User: How does this starting minibinder sit on its target, a DUF4251 domain-containing protein from an unclassified Flavobacterium?

Target: MKTRMWILLFLSTLNTIGQNLEKLKSNTKKIYDANYTMDFEAVTELTYPSIVAQIGKEQFIAQLDANYQNDEFRMRLEIVNPTFSYSNIKKIESHSFCVISYKNPVRYFFENKLDGLSAPRRVALLKQTTLATDVIFEPKRNSISVKRNSKLIAVYDDNTNFQWMFFNFDDVGQRQLFYTTFNNNVKKELGL

Starting design: MPSFRSIFDFDSPEYERRRRRRRRRDLAGLAAELLELAKTSDDPEEAAFYRSRYRQVLAAYRA

The predicted pose of the binder on its target:
Amino acid sequence: MKTRMWILLFLSTLNTIGQNLEKLKSNTKKIYDANYTMDFEAVTELTYPSIVAQIGKEQFIAQLDANYQNDEFRMRLEIVNPTFSYSNIKKIESHSFCVISYKNPVRYFFENKLDGLSAPRRVALLKQTTLATDVIFEPKRNSISVKRNSKLIAVYDDNTNFQWMFFNFDDVGQRQLFYTTFNNNVKKELGL
Amino acid sequence: MPSFRSIFDFDSPEYERRRRRRRRRDLAGLAAELLELAKTSDDPEEAAFYRSRYRQVLAAYRA
Repeated sequence: MKTRMWILLFLSTLNTIGQNLEKLKSNTKKIYDANYTMDFEAVTELTYPSIVAQIGKEQFIAQLDANYQNDEFRMRLEIVNPTFSYSNIKKIESHSFCVISYKNPVRYFFENKLDGLSAPRRVALLKQTTLATDVIFEPKRNSISVKRNSKLIAVYDDNTNFQWMFFNFDDVGQRQLFYTTFNNNVKKELGL
Repeated sequence: MPSFRSIFDFDSPEYERRRRRRRRRDLAGLAAELLELAKTSDDPEEAAFYRSRYRQVLAAYRA
């Protein structure tokens, strides 16, 4: 009798953990796909609520749009099948966290032709502002390839209504808000 | 802090129409590139990936 009850509790716990990990992977794919198709409404819906609450939905979407396209360039995710690396899920107080790492190459297509002065300047700026292993100007396409190493920080808590939602660490503002929303112990525990 | 002007500017119907038009144009171009890659790829797994991504982009274009 007792042994059968413990087996049932163990199997139920394993099923719940598996379903939560599956939801994490599903939402990770969803926010990647939303960024890929520039579906900024969908990106907003998967973004940790404090970010959107701070500046408002309309301004958040406008910032996403401006990061992808403006009078100077169009930025596009490269045509790749991403491979996500998931950290162990860490529960710290009332929050669960997962650090998600992946190669996330992008390309910047410039509206005005870059020359011998402007191309190196743009390359240097992108090297300073991205976590990239490689930043390469391609004159024939008037574009700069950026092989980014990207991170998403997934959070599951009461504020997310117990859904996996994200901080995009490619965005300086979202990184800064993560560190002001959660304490230094969280940063240390996550290896950030 | 966002400025008072900044808040009202991104609420305009003209801004939203321009944003949607740019996105649709870019999705159309992306769909065309993916379809070409799918047709010309020698690797069946790559071709399948390009077709899957093409369907995703086309669905987003039509939404």

Reply: It uses two helices and a loop. On helix 1, R22 and D26 form salt bridges with target D65 and R76, R23 hydrogen-bonds to the backbone of target T37 and M38, and L30 and L34 rest against target I79. On helix 2, R53 pairs with target D33. In the loop, F10 touches target Q59 and A62. All structures and binding effects here are computed predictions, not measurements.

User: What happens with F10→H, L27→V and Q56→D in the binder?

Reply: This variant underperforms badly in silico and is dropped. The pose shifts, and H10 and V27 lose steady contact. Q56 hydrogen-bonds to target D33, whereas D56 puts a negative charge beside it. Repulsion plausibly contributes, though the three substitutions cannot be separated.

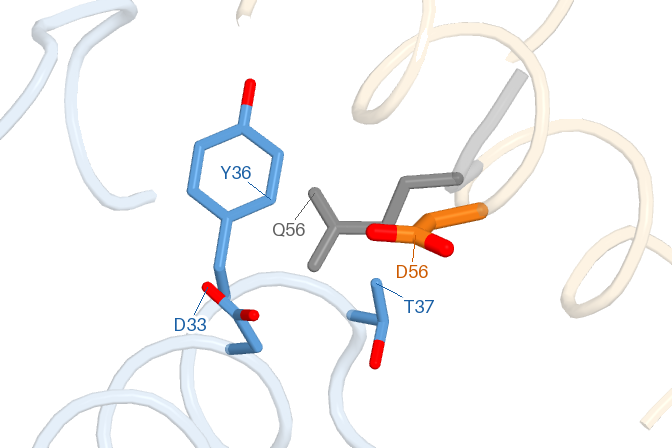
Binder Q56→D near target D33, Y36 and T37, with the old side chain gray, the new one orange and target residues blue. In every panel, a dashed line is a polar contact in that particular model; the text counts only contacts that most of the models share.

User: And E16→K with Q56→L?

Reply: The pair is predicted to strengthen binding and gives the new parent sequence. On helix 1, E16 has no steady partner, while K16 forms a salt bridge with target E58. L56 trades a hydrogen bond for packing against target D33 and T37. Either could account for the gain.

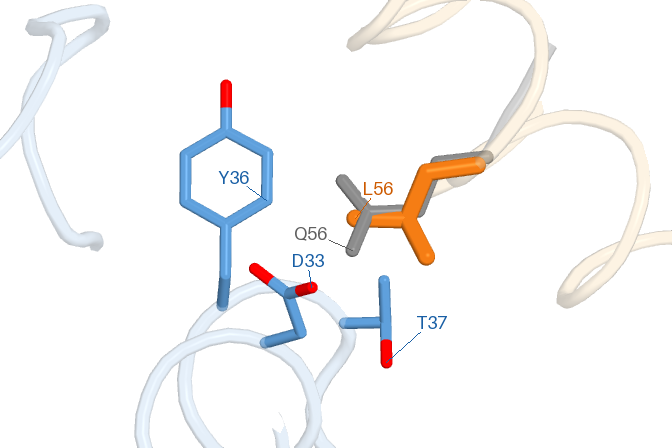
Binder Q56→L near target D33, Y36 and T37.

User: What about R19→Y, R22→E and L27→H, all on helix 1?

Reply: They are predicted to be very harmful, so the parent sequence stands. The original residues touch target D65, Q69 and T37, respectively, but the variant has no reliable placement. Losing two positive charges and adding a negative one may suit this acidic region poorly.

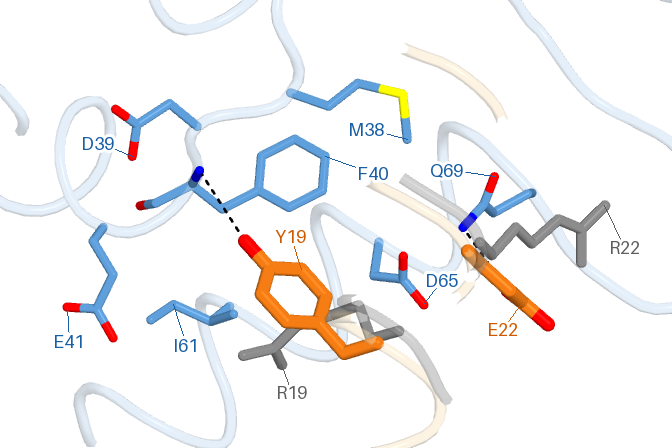
Binder R19→Y and R22→E, with target residues including D39, E41, D65 and Q69.

User: How do F10→G, L27→Q and L30→W fare?

Reply: Far worse in silico, and none is kept. Again the binder cannot be placed with confidence. Glycine removes the ring that meets target Q59 and A62, glutamine makes the contact with target T37 polar, and tryptophan may crowd target Y36 and I79. These explanations are only inferences.

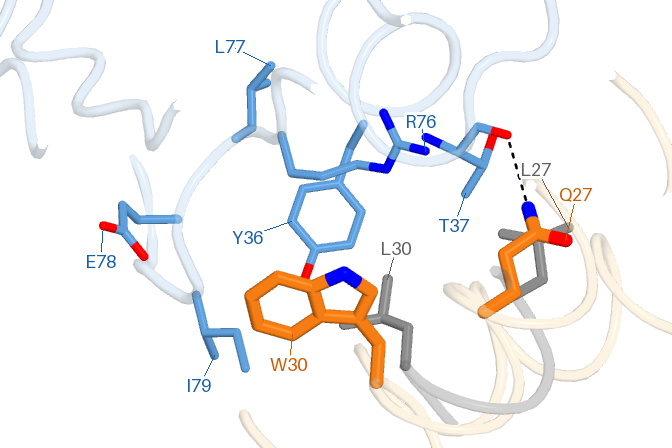
Binder L30→W and L27→Q, with target residues including Y36, T37, R76 and I79.

User: Suppose the binder takes F4→M, R23→S and L30→M.

Reply: That is predicted to weaken binding, and the parent sequence stays. Short S23 hydrogen-bonds to target Q69, giving up arginine's bonds to the backbone of target T37 and M38, a likely cost. M30 keeps target Y36 but loses target I79, and position 4 has no steady contact either way.

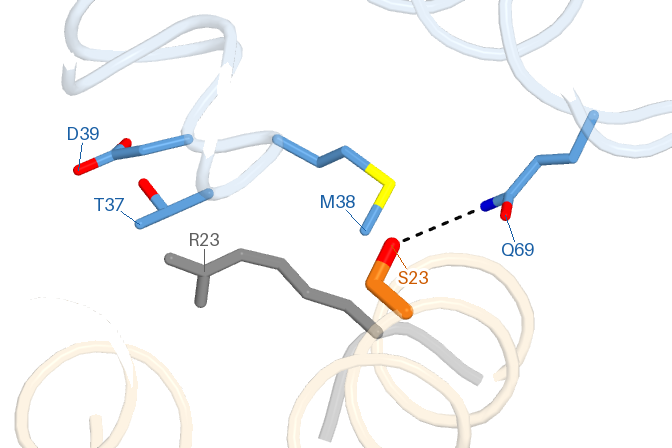
Binder R23→S near target T37, M38, D39 and Q69.

User: What comes of R22→K and F49→H?

Reply: The variant underperforms by a wide margin in silico and is set aside. K22 exchanges contact with target Q69 for a salt bridge with target D65. On helix 2, H49 hydrogen-bonds to the backbone of target V80, where phenylalanine simply packs. Binder K16 loses its bridge to target E58, but the contacts hardly explain so large a drop.

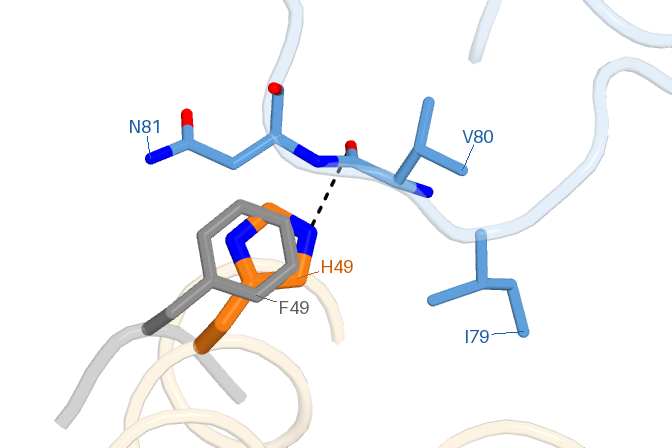
Binder F49→H near target I79, V80 and N81.

User: Do D11→L and L34→V matter?

Reply: They are predicted to be harmless, without enough benefit to be kept. L11 removes a negative charge near target E58 while still touching it, and the smaller V34 still reaches target I79.

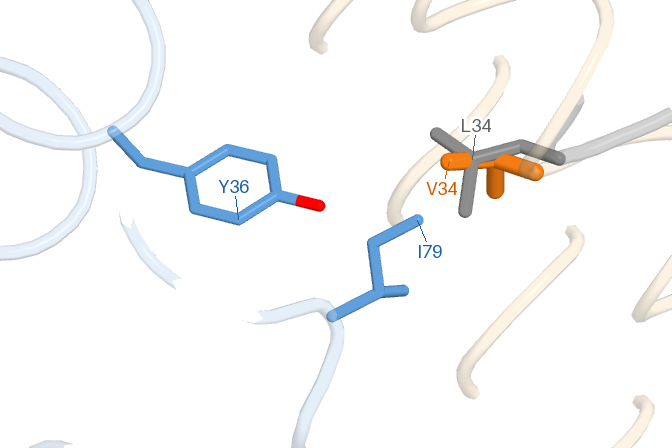
Binder L34→V near target Y36 and I79.

User: What about F4→Y, E33→D and L56→F?

Reply: This variant outperforms the parent sequence in silico and replaces it. Binder E33 lies against hydrophobic target I79, whereas the shorter D33 forms a salt bridge with target R76. Binder D26 switches from that arginine to target R74, so both now have acidic partners. F56 offers a broader surface to target D33 and T37, and Y4, like F4, makes no steady contact. No single substitution can be credited.

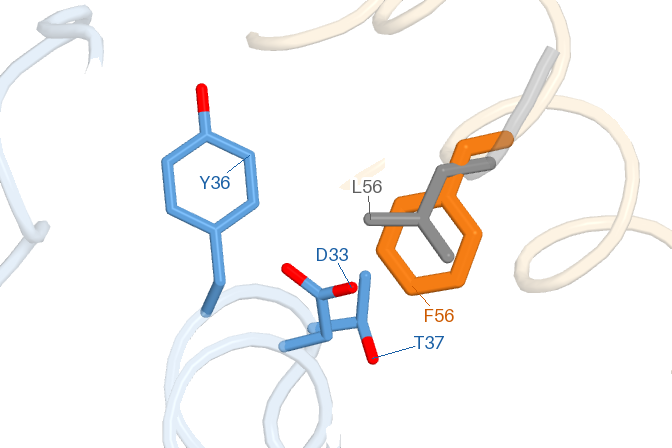
Binder L56→F near target D33, Y36 and T37.

User: And F10→I with R23→E?

Reply: Binding is predicted to weaken, so neither is retained. The binder adopts a different pose, in which I10 leaves target A62 and only grazes target K57. E23 loses arginine's hydrogen bonds to the target backbone and approaches target D39, which probably repels it.

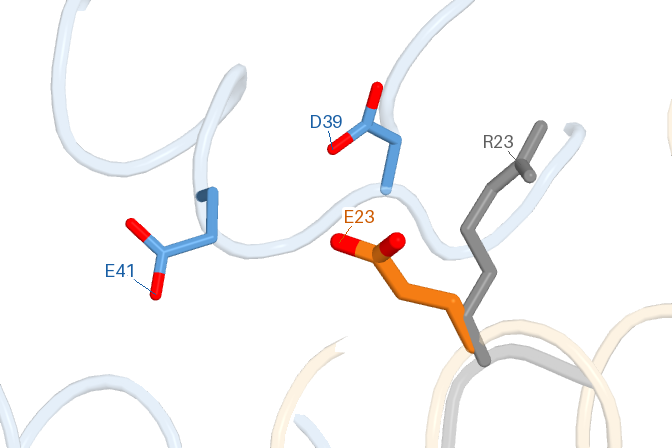
Binder R23→E near target D39 and E41, with the old binder overlaid on the new pose.

User: How does the design respond to D26→M and F49→L?

Reply: Together they are predicted to be helpful, and the variant becomes the parent sequence. D26 touches target M38 and pairs with target R74. M26 gives up that bridge but nestles among target M38, F40, D65 and Q69, a site that appears to suit a flexible nonpolar chain. L49 lets go of target V80 and N81. The pose also shifts, moving binder F10 from target A62 to E58, so the gain may have several sources.

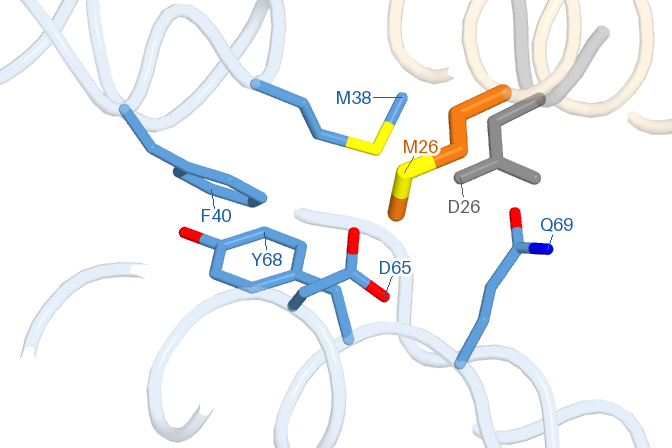
Binder D26→M among target M38, F40, D65, Y68 and Q69, with the old binder overlaid on the new pose.

User: What do F10→S and T40→S do?

Reply: Predicted binding is about the same, and the parent sequence is unchanged. S10 still touches target E58, suggesting the ring is dispensable in this pose. At the end of helix 1, S40 preserves threonine's hydrogen bond to target R141 and adds a backbone-mediated one with target K140.

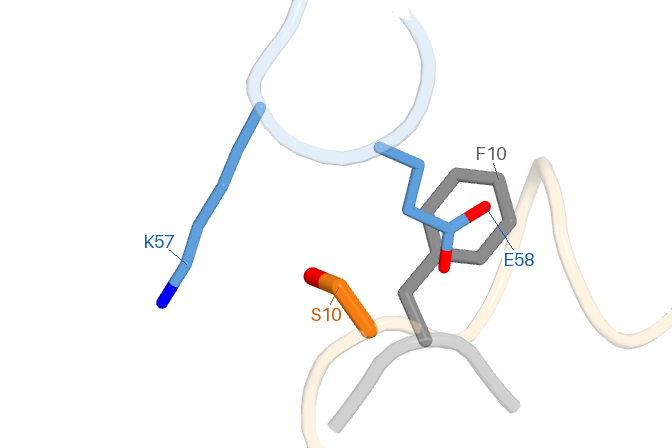
Binder F10→S near target K57 and E58.

User: And L30→E with Y50→F?

Reply: The pair is neutral in silico and is not adopted. L30 lies against target M38 and R76. E30 leaves the methionine and forms a salt bridge with the arginine, but binder D33 loses its own bridge there, so the changes may cancel. Position 50 only skims the target with either ring.

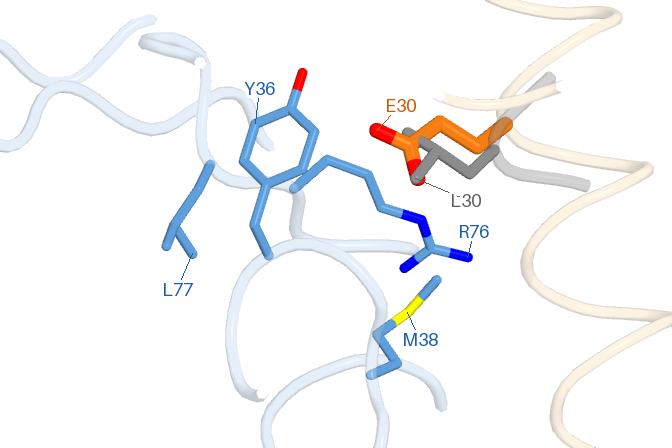
Binder L30→E near target Y36, M38, R76 and L77.

User: What about I7→V and F10→L in the loop?

Reply: These are predicted to be harmless but no improvement, so the parent sequence holds. V7 sits more firmly against target E58 than I7 does, and L10 adds target K57 to its contact with E58. Nonpolar contact with these charged side chains seems to count for little.

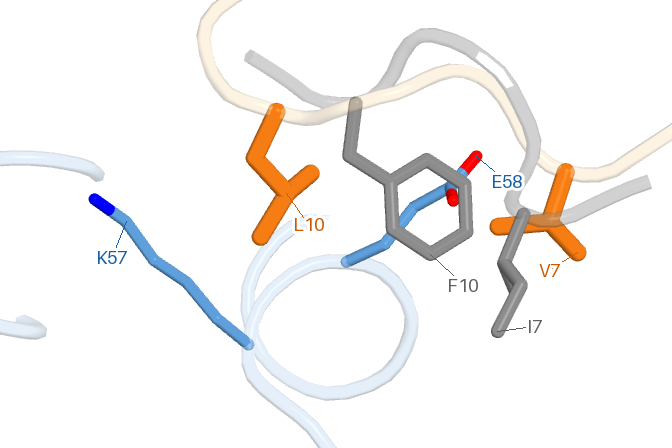
Binder F10→L and I7→V near target K57 and E58.

User: How do S6→L, R23→Y and V57→Q turn out?

Reply: They underperform in silico and are discarded. Y23 covers target T37, M38 and D39 but lacks arginine's hydrogen bonds to T37, suggesting that bulk is no substitute. L6 loses a faint contact with target E58, and Q57, like valine, stays peripheral. Binder R53 also loses its bridge to target E78, and F56 leaves target Y36 and V80, so the cause is uncertain.

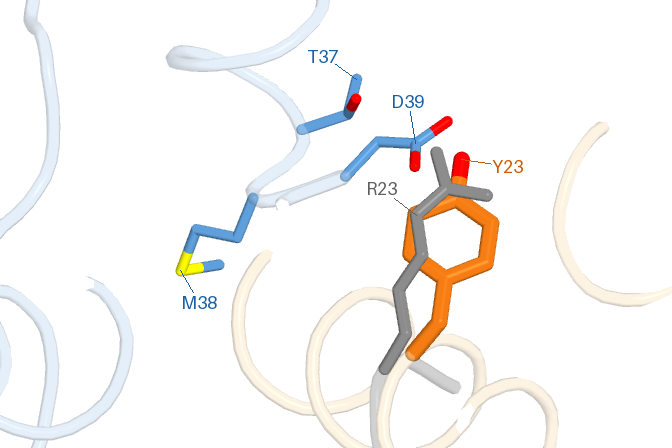
Binder R23→Y near target T37, M38 and D39.

User: What if I7→V is combined with L30→E?

Reply: The predicted effect is negligible, and neither is carried forward. V7 makes no steady contact this time. E30 again takes target R76 from binder D33, which supports the idea that a second acid merely competes for one partner.

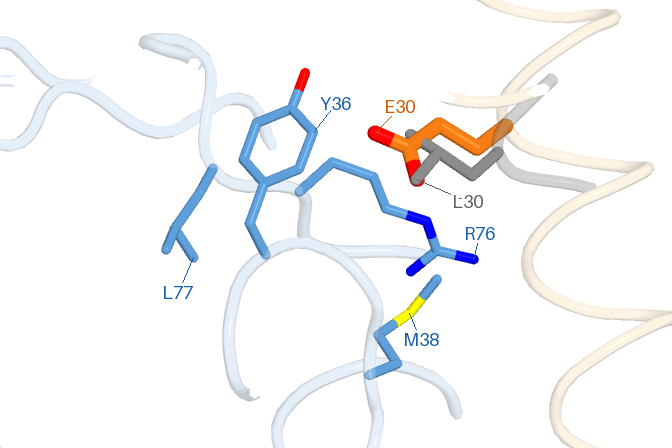
Binder L30→E beside target Y36, M38, R76 and L77.

User: Which design is best overall?

Reply: The one carrying F4→Y, E16→K, D26→M, E33→D, F49→L and Q56→F. It far outperforms the starting design in silico, with a confidently predicted interface.

Final design: MPSYRSIFDFDSPEYKRRRRRRRRRMLAGLAADLLELAKTSDDPEEAALYRSRYRFVLAAYRA

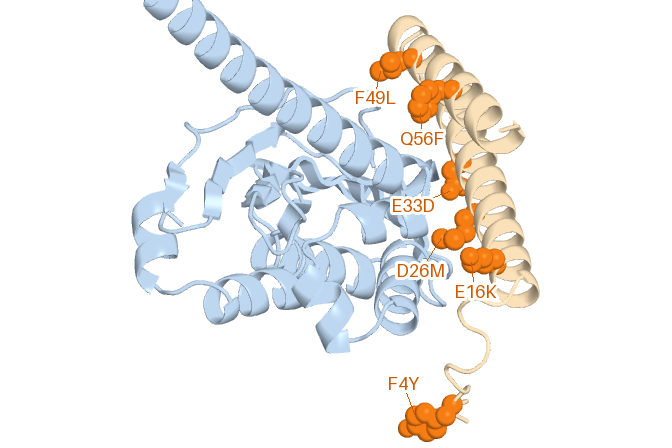
The final complex, with the target pale blue, the binder pale orange and side chains that differ from the start as orange spheres.

User: What does this target want from a binder?

Reply: The predictions favor a helix with a nonpolar center and matched charges on either side. Binder M26, L27 and L30 cover the patch around target T37, M38 and F40. On one side, R22 pairs with target D65, and R23 hydrogen-bonds to target T37 beside acidic D39. On the other, binder D33 bridges target R74 and R76, L37 lies against target R107, F109 and R141, and T40 and S41 hydrogen-bond to that R141. From helix 2, R53 pairs with target E78, while a large hydrophobic residue, F56, meets target Y36 and V80.

The predictions argue against acids facing target D33 or D39, and against replacing binder R22, R23 or L27. Every variant altering one of those three underperforms, though always with other substitutions present. In the final pose, binder positions 7, 10, 40 and 50 tolerate the changes tried, and position 30 accepts glutamate without predicted gain.